How does a small protein grip a beta sheet whose oily side chains lie among charged ones? It has to cover the nonpolar surface without stranding a charge away from water. That is the problem posed by this site on an antibiotic biosynthesis monooxygenase from Microbacteriaceae, which a 64-residue minibinder approaches with two helices. None of these binders has been made or tested, so structures and outcomes alike are computed.

The target sequence is: MFLTIARYTISAGNERTVLELVSELEAASREEEGCISFDAYLKTGDAQQLVLLERYESAAAFETHRASPHFERLVLGRIVPLLAARTVESFTLPEV

The starting binder is: GVRVDRENAILYDDDGNQPESLEEFFRALAYAVDLPPSPEAFRDFIRRAWVNFRRRMRERARRR

Structure prediction before any mutation:
Amino acid sequence: MFLTIARYTISAGNERTVLELVSELEAASREEEGCISFDAYLKTGDAQQLVLLERYESAAAFETHRASPHFERLVLGRIVPLLAARTVESFTLPEV
Amino acid sequence: GVRVDRENAILYDDDGNQPESLEEFFRALAYAVDLPPSPEAFRDFIRRAWVNFRRRMRERARRR
């Protein structure tokens, strides 16, 4: 299983807009054949910090996600410009 | 929030319970407030926490 953790620091004033865009991203990403799950979590008491936990069948499935039209349109085109910071880390986890 | 035992790589919810499903495990990971600050320490913690969770679920399945 391929786990990706994305951390967004949302620029002040853009919290609602980013959350709406992330909700659209979740719906589109969950339709990808190789996506096991895609979930966003808002840190309690800090509306600017958002954590995305993404699970894919393989590293190749994650590459397909990054090459998708919805990634290009939503993440690169709309979400990233509204962020103050973004980190992405990926991990290969043994199957359970 | 979610409490973390960093030495043993164990996640605890607000009630002091460990996750008992994949959904609970990843939710607890997302809400952990004191995750390690460096990428290498974070990778080590996640791998160890995952291994500990899987071991616990296998042991639980054997105790029926």

Each candidate carries mutations to the parent, meaning the best binder so far.

Is A30N/R54M predicted to make a better binder? Ala30, in helix 1, rests against target Tyr41 and Leu53, while Arg54, in helix 2, touches target Val96 and hydrogen-bonds to the Glu95 backbone. The prediction is a worse binder, with no reliable placement on the target. Asparagine may be too large and polar for alanine's spot, but either mutation could be responsible.

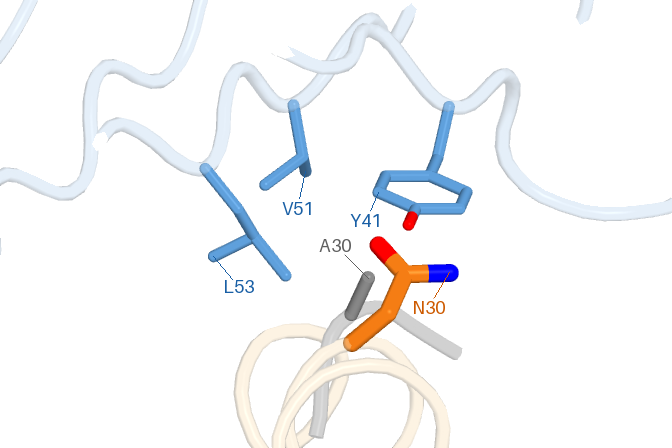
A30N is shown with the old side chain in gray, the new one in orange, and target Tyr41, Val51 and Leu53 in blue. In every panel, a dashed line is a polar contact in that particular model; the discussion ignores those that don't recur across predictions.

Does W50L strengthen the modelled binding? Trp50, in helix 2, covers target Met1, Leu93 and Pro94 and hydrogen-bonds to the Pro94 backbone. No, predicted binding gets weaker. Leu50 reaches target Leu93 and Val96, and binder Leu22 also picks up Val96. That probably cannot replace the broad indole ring and its hydrogen-bond donor.

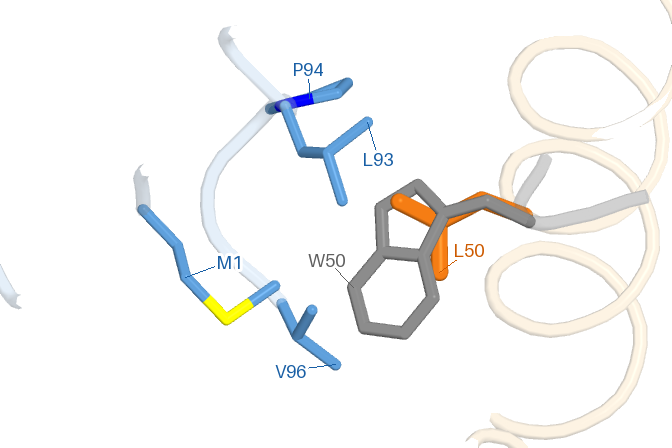
W50L is shown with target Met1, Leu93, Pro94 and Val96.

Is Y31E/R43K expected to be a stronger binder? Tyr31, in helix 1, leans on target Tyr41, and Arg43, in helix 2, lies against target Phe91 and hydrogen-bonds to the Ser90 backbone. Yes, it is predicted to be stronger, and it becomes the parent. Glu31 hydrogen-bonds to target Thr44 and, through its own backbone, to target Lys43. The binder's Lys43 keeps only Phe91. Binder Val33 gains target Arg7, while binder Phe26 loses target Leu3. The new polar bonds may explain the gain, though neither mutation is tested alone.

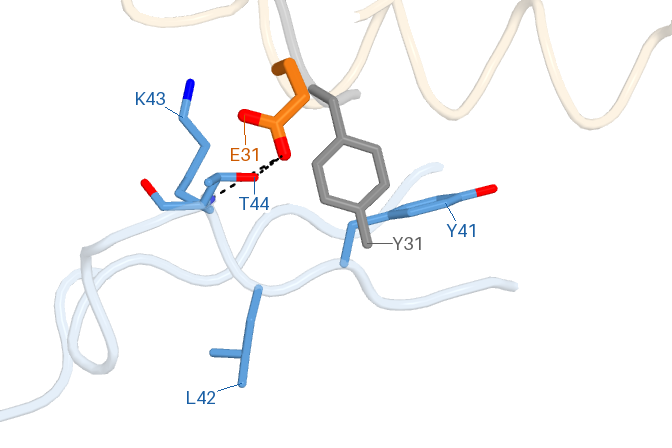
Y31E is shown with target Tyr41, Leu42, Lys43 and Thr44.

Would L22K/F26A be expected to raise or lower binding? In helix 1, Leu22 only grazes target Arg55, while Phe26 presses on target Leu53 and Arg55. It would most likely lower binding sharply, and no dependable complex emerges. Removing the ring probably leaves a gap, and lysine may also repel Arg55.

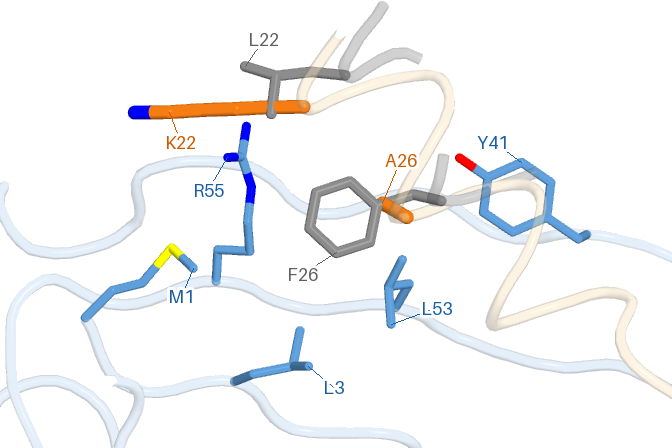
L22K/F26A is shown with target Leu3, Leu53 and Arg55.

Does L22E/I46T hurt predicted binding? Leu22 still just brushes target Arg55, and Ile46, in helix 2, sits on target Phe91. No, the pair is predicted to help, and both mutations are carried forward. Glu22 forms a salt bridge with Arg55, and Thr46 keeps the Phe91 contact. Turning a marginal contact into a charge pair is a plausible reason, but threonine may contribute too.

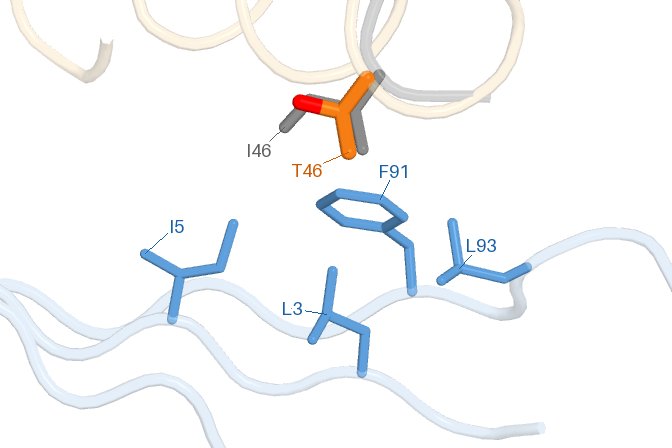
I46T is shown with target Leu3, Ile5, Phe91 and Leu93.

Is the modelled complex favored or disfavored by F26I/P39Y? Phe26 now spans target Leu3, Leu53, Arg55 and Leu93, while Pro39, in helix 2, hardly reaches target Glu89. The complex is predicted to be strongly disfavored, and its geometry becomes uncertain. Branched isoleucine may fit poorly where a flat ring lies, though the tyrosine could also interfere.

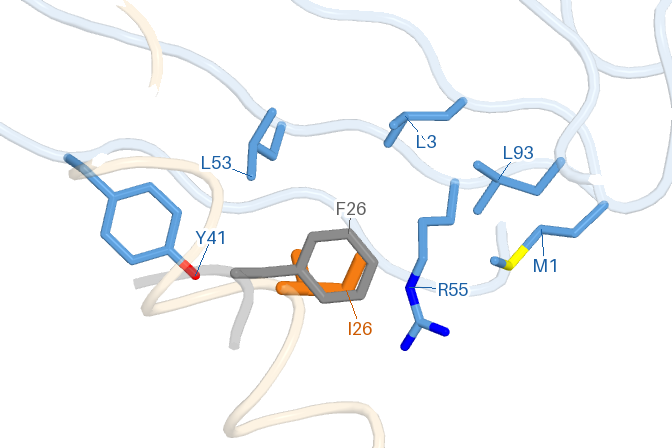
F26I is shown with target Leu3, Leu53, Arg55 and Leu93.

Does D34Q/V51L make a better binder in the calculation? Asp34, in the loop between the helices, forms salt bridges with target Arg7 and Lys43, and binder Val51, in helix 2, touches target Pro94. No, it is predicted to be worse. Gln34 merely rests against target Lys43 and Val51, while Leu51 keeps Pro94. Binder Leu29 and Val33 gain nonpolar contacts, but Glu31 loses some of its own. Giving up a negative charge between two positive ones is the likely cost, although Leu51 may share the blame.

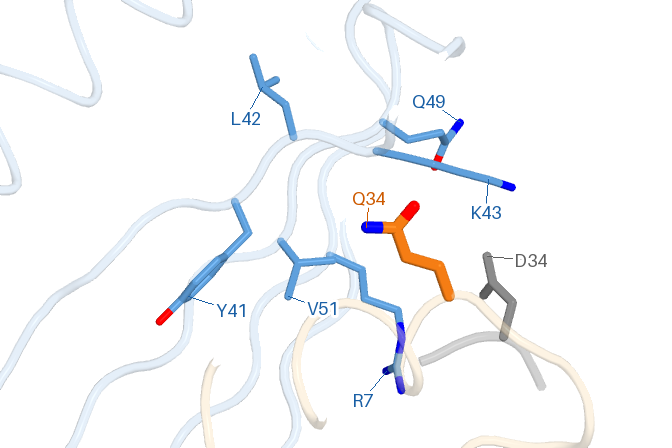
D34Q is shown with target Arg7, Lys43 and Val51.

Does R27W strengthen predicted binding? Arg27, in helix 1, lies along target Tyr41. No, computed binding stays about the same, and the parent stands. Trp27 also meets Tyr41, while binder Glu31 and Val33 lose packing against target Lys43 and Val51, respectively. The ring apparently offers no net advantage over arginine's long chain.

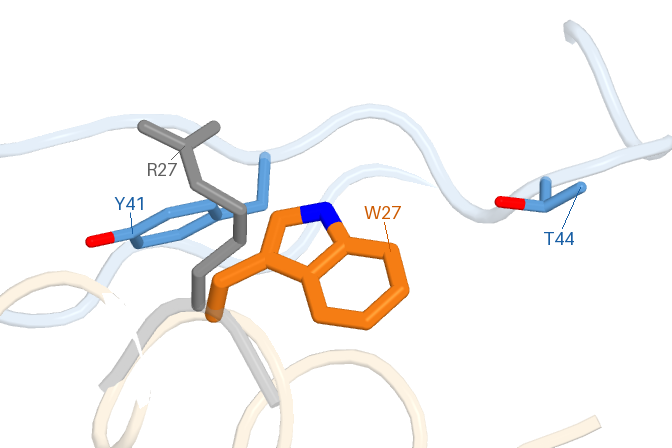
R27W is shown with target Tyr41 and Thr44.

Is W50G predicted to be a stronger binder? Trp50 still lies across target Met1, Leu93 and Pro94, with its hydrogen bond intact. No, the prediction is far weaker, and the binder cannot be placed with confidence. Glycine removes the whole side chain and may loosen the helix. Together with the milder loss from leucine, this suggests that the position needs bulk.

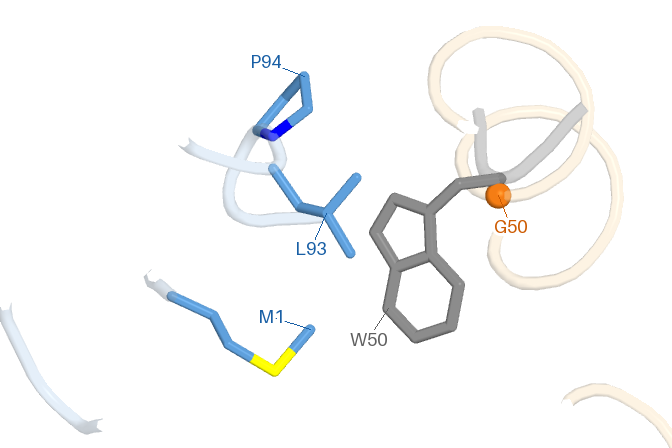
W50G is shown with target Met1, Leu93 and Pro94.

Would F26S/F42I be expected to raise or lower binding? Phe26 sits among target Leu3, Leu53, Arg55 and Leu93, and Phe42, in helix 2, touches target Ile5. It would most likely lower binding greatly, leaving no trustworthy bound arrangement. Small, polar serine seems a poor cover for those leucines, though its effect cannot be separated from that of Ile42.

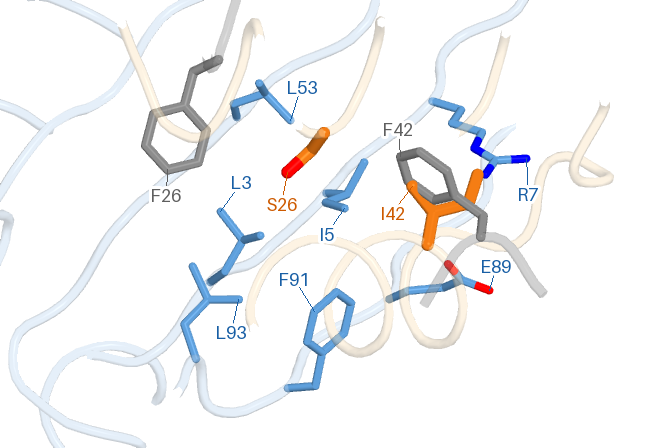
F26S/F42I, laid onto the parent's pose, is shown with target Leu3, Ile5, Leu53 and Leu93.

Is F26Y/R27W predicted to hurt binding? Phe26 occupies that same cluster of target leucines, and Arg27 flanks target Tyr41. Yes, modelled binding suffers badly. Tyr26 touches target Met1 and hydrogen-bonds to Arg55 but leaves the leucines, and Trp27 only skims target Tyr41 and Leu53. Since R27W alone changes little, the added hydroxyl is the likely cause, perhaps because it is costly to bury.

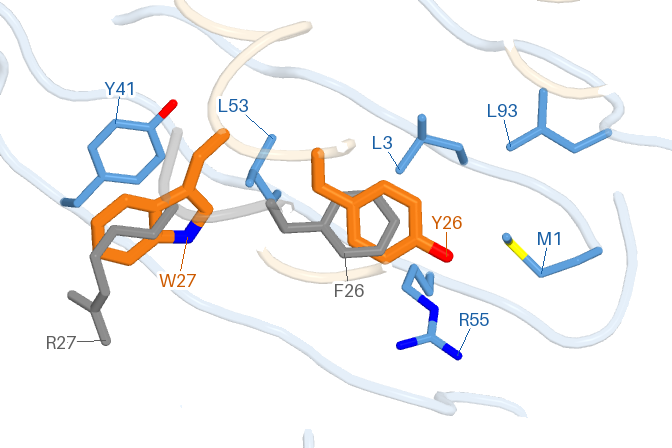
F26Y/R27W is shown with target Met1, Tyr41, Leu53 and Arg55.

Is computed complex formation favored or disfavored by K43H/R54Y? Binder Lys43 rests on target Phe91, and Arg54 now touches target Val96 and hydrogen-bonds to its backbone. Neither, as the prediction hardly moves, so the parent stays. His43 keeps Phe91 and hydrogen-bonds to target Glu89, while Tyr54 and Trp50 both touch Val96. Binder positions 47 and 54 lose their bonds to the target backbone, so gains and losses may cancel.

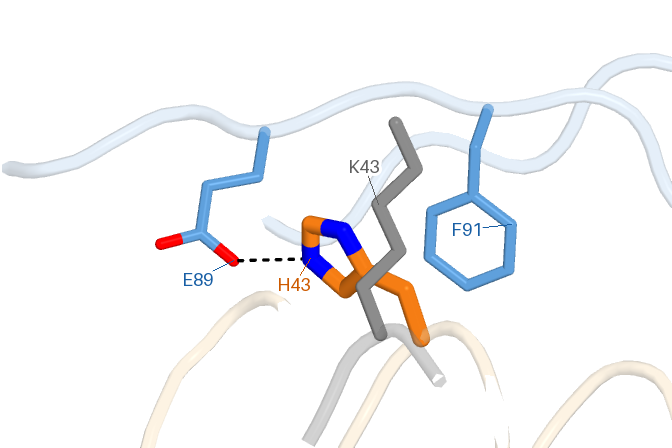
K43H is shown with target Glu89 and Phe91.

Is R47I predicted to make a better binder? Arg47, in helix 2, contacts target Phe91 and hydrogen-bonds to the Thr92 backbone. Yes, predicted binding improves, and this candidate becomes the parent. Ile47 bridges target Phe91 and Pro94, although binder Trp50 loses its packing on Pro94 and Glu31 its packing on target Lys43. A nonpolar side chain between two rings may be worth more than the lost hydrogen bond.

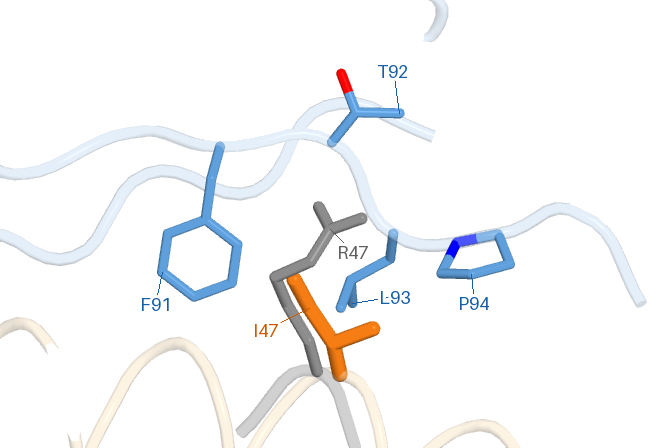
R47I is shown with target Phe91, Thr92, Leu93 and Pro94.

Does K43W strengthen the modelled binding? Binder Lys43 lies against target Phe91. No, predicted binding gets much weaker. Trp43 still touches Phe91, and target Pro94 trades its contact with binder Val51 for one with Trp50. These small shifts do not explain so large a loss.

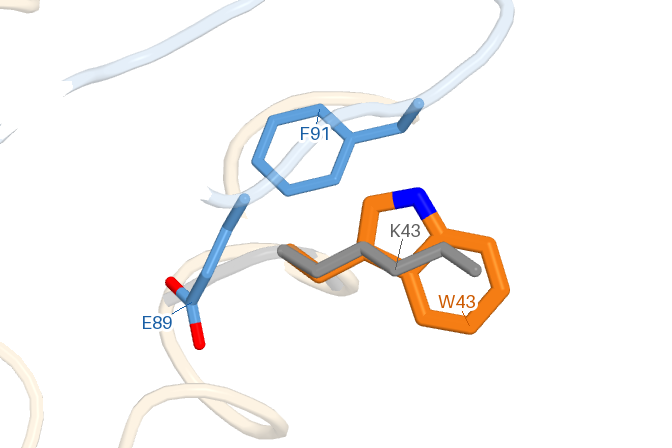
K43W is shown with target Glu89 and Phe91.

Is P39Q/F42V expected to be a stronger binder? Pro39 is just within reach of target Glu89, and Phe42 covers target Ile5. No, it is predicted to be weaker. Both new side chains settle against Glu89, and among other shifts binder Val33 gains Ile5 while Phe26 loses target Leu3. Valine may be too short to reach Ile5, though replacing the proline could matter too.

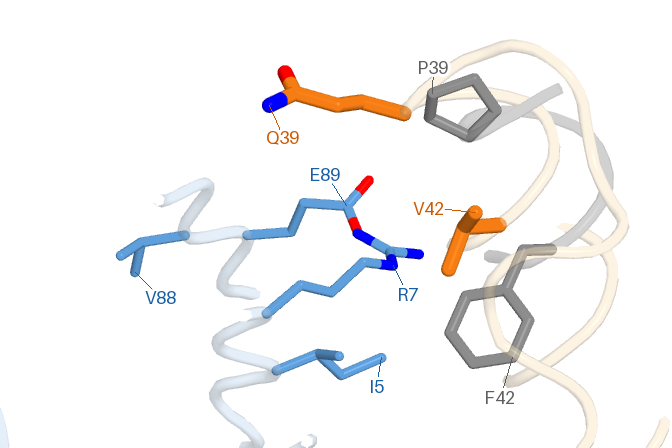
P39Q/F42V is shown with target Ile5, Arg7, Val88 and Glu89.

Would F26L/A30V be expected to raise or lower binding? Phe26 contacts target Leu3, Leu53, Arg55 and Leu93, and Ala30 tucks against target Tyr41, Val51 and Leu53. It would most likely lower binding by a wide margin. Leu26 misses Leu93, Val30 keeps alanine's partners, and binder Ile47 loses target Phe91, despite new contacts elsewhere. Less reach at one position and more bulk at the next may change how the helices sit.

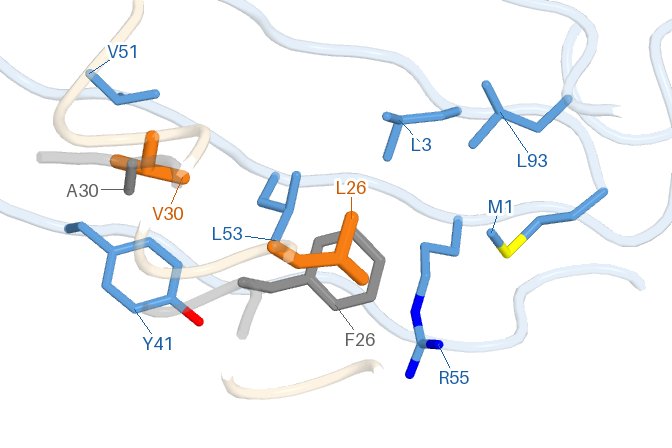
F26L/A30V is shown with target Tyr41, Val51, Leu53 and Leu93.

Does R3H/T46V hurt predicted binding? Arg3, in the binder's first strand, has no lasting contact with the target, and Thr46 sits on target Phe91. Yes, computed binding suffers greatly. His3 also stays off the target, and Val46 keeps Phe91, with modest shifts elsewhere. The contacts do not account for the drop or show which mutation causes it.

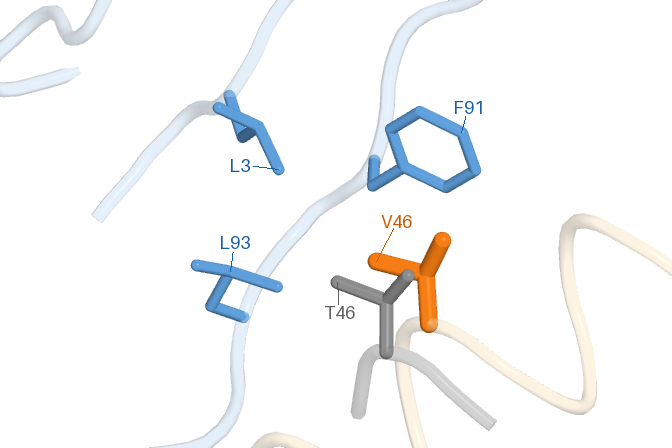
T46V is shown with target Leu3, Phe91 and Leu93.

Is the modelled complex favored or disfavored by A28L/F42L? Ala28, in helix 1, makes no persistent target contact, and Phe42 rests on target Ile5. The complex is predicted to be favored, and both mutations join the parent. Leu28 remains off the interface and binder Leu42 keeps Ile5, while binder Val33 gains Ile5 and Pro39 gains target Glu89. The smaller Leu42 may let its neighbors settle closer, or Leu28 may steady the binder itself.

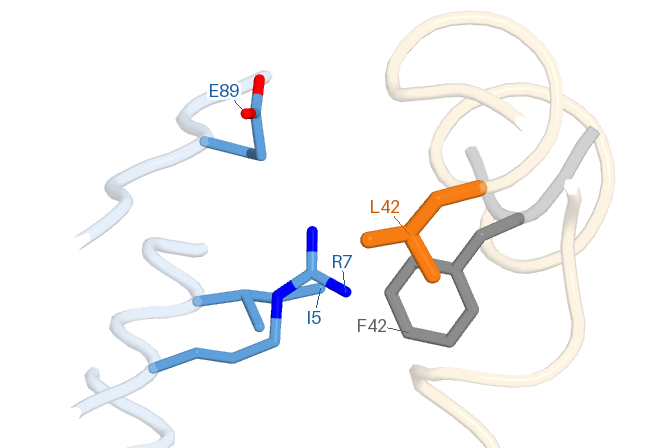
F42L is shown with target Ile5, Arg7 and Glu89.

Is L42N/K43H predicted to make a better binder? Binder Leu42 and Lys43 touch target Ile5 and Phe91, respectively. No, the prediction is far worse. Asn42 loses steady contact with the target, while His43 keeps Phe91. Binder Leu29 and Pro39 also lose contacts, and Asp34 loses its salt bridge to target Lys43. Histidine is tolerated in the earlier pairing, so suspicion falls on polar asparagine facing nonpolar Ile5.

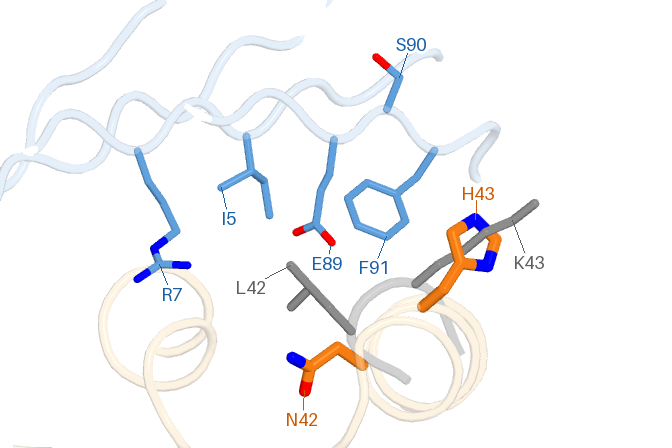
L42N/K43H is shown with target Ile5, Glu89 and Phe91.

The best design overall is the A28L/F42L candidate, which differs from the start by L22E/A28L/Y31E/F42L/R43K/I46T/R47I. It is predicted to bind far better than the start, and its interface is modelled with confidence.

Its sequence is: GVRVDRENAILYDDDGNQPESEEEFFRLLAEAVDLPPSPEALKDFTIRAWVNFRRRMRERARRR

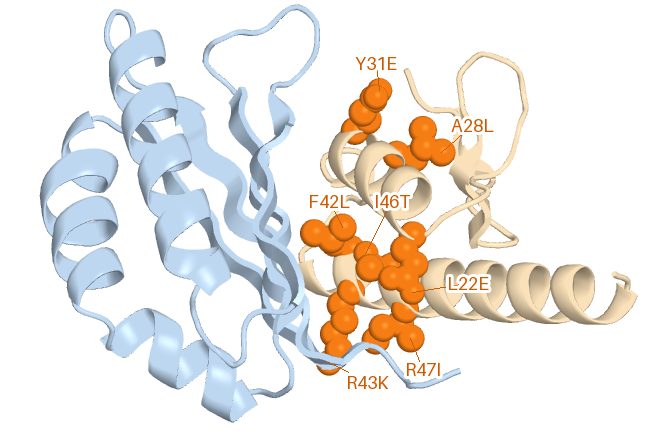
The final complex shows the target in pale blue and the binder in pale orange, with side chains that differ from the start as orange spheres.

For this target, the predictions favor two aromatic anchors on the binder: Phe26 over target Leu3, Leu53 and Leu93, and Trp50 over target Met1, Leu93 and Pro94. Around them they favor compact nonpolar side chains, with Ala30 against target Tyr41, Leu42 on target Ile5, and Ile47 between target Phe91 and Pro94. Acidic Glu22 and Asp34 answer the target's Arg55, Arg7 and Lys43, while the binder's Lys43 and Thr46 lie on target Phe91. Binder Leu28 and Glu31 arrive in improved candidates but are not among the final interface contacts.

The predictions argue most directly against shrinking Trp50 or placing tryptophan at binder position 43. Paired mutations also warn against replacing Phe26 even with tyrosine, enlarging Ala30, neutralizing Asp34, exchanging Thr46 for valine, or making position 42 short or polar.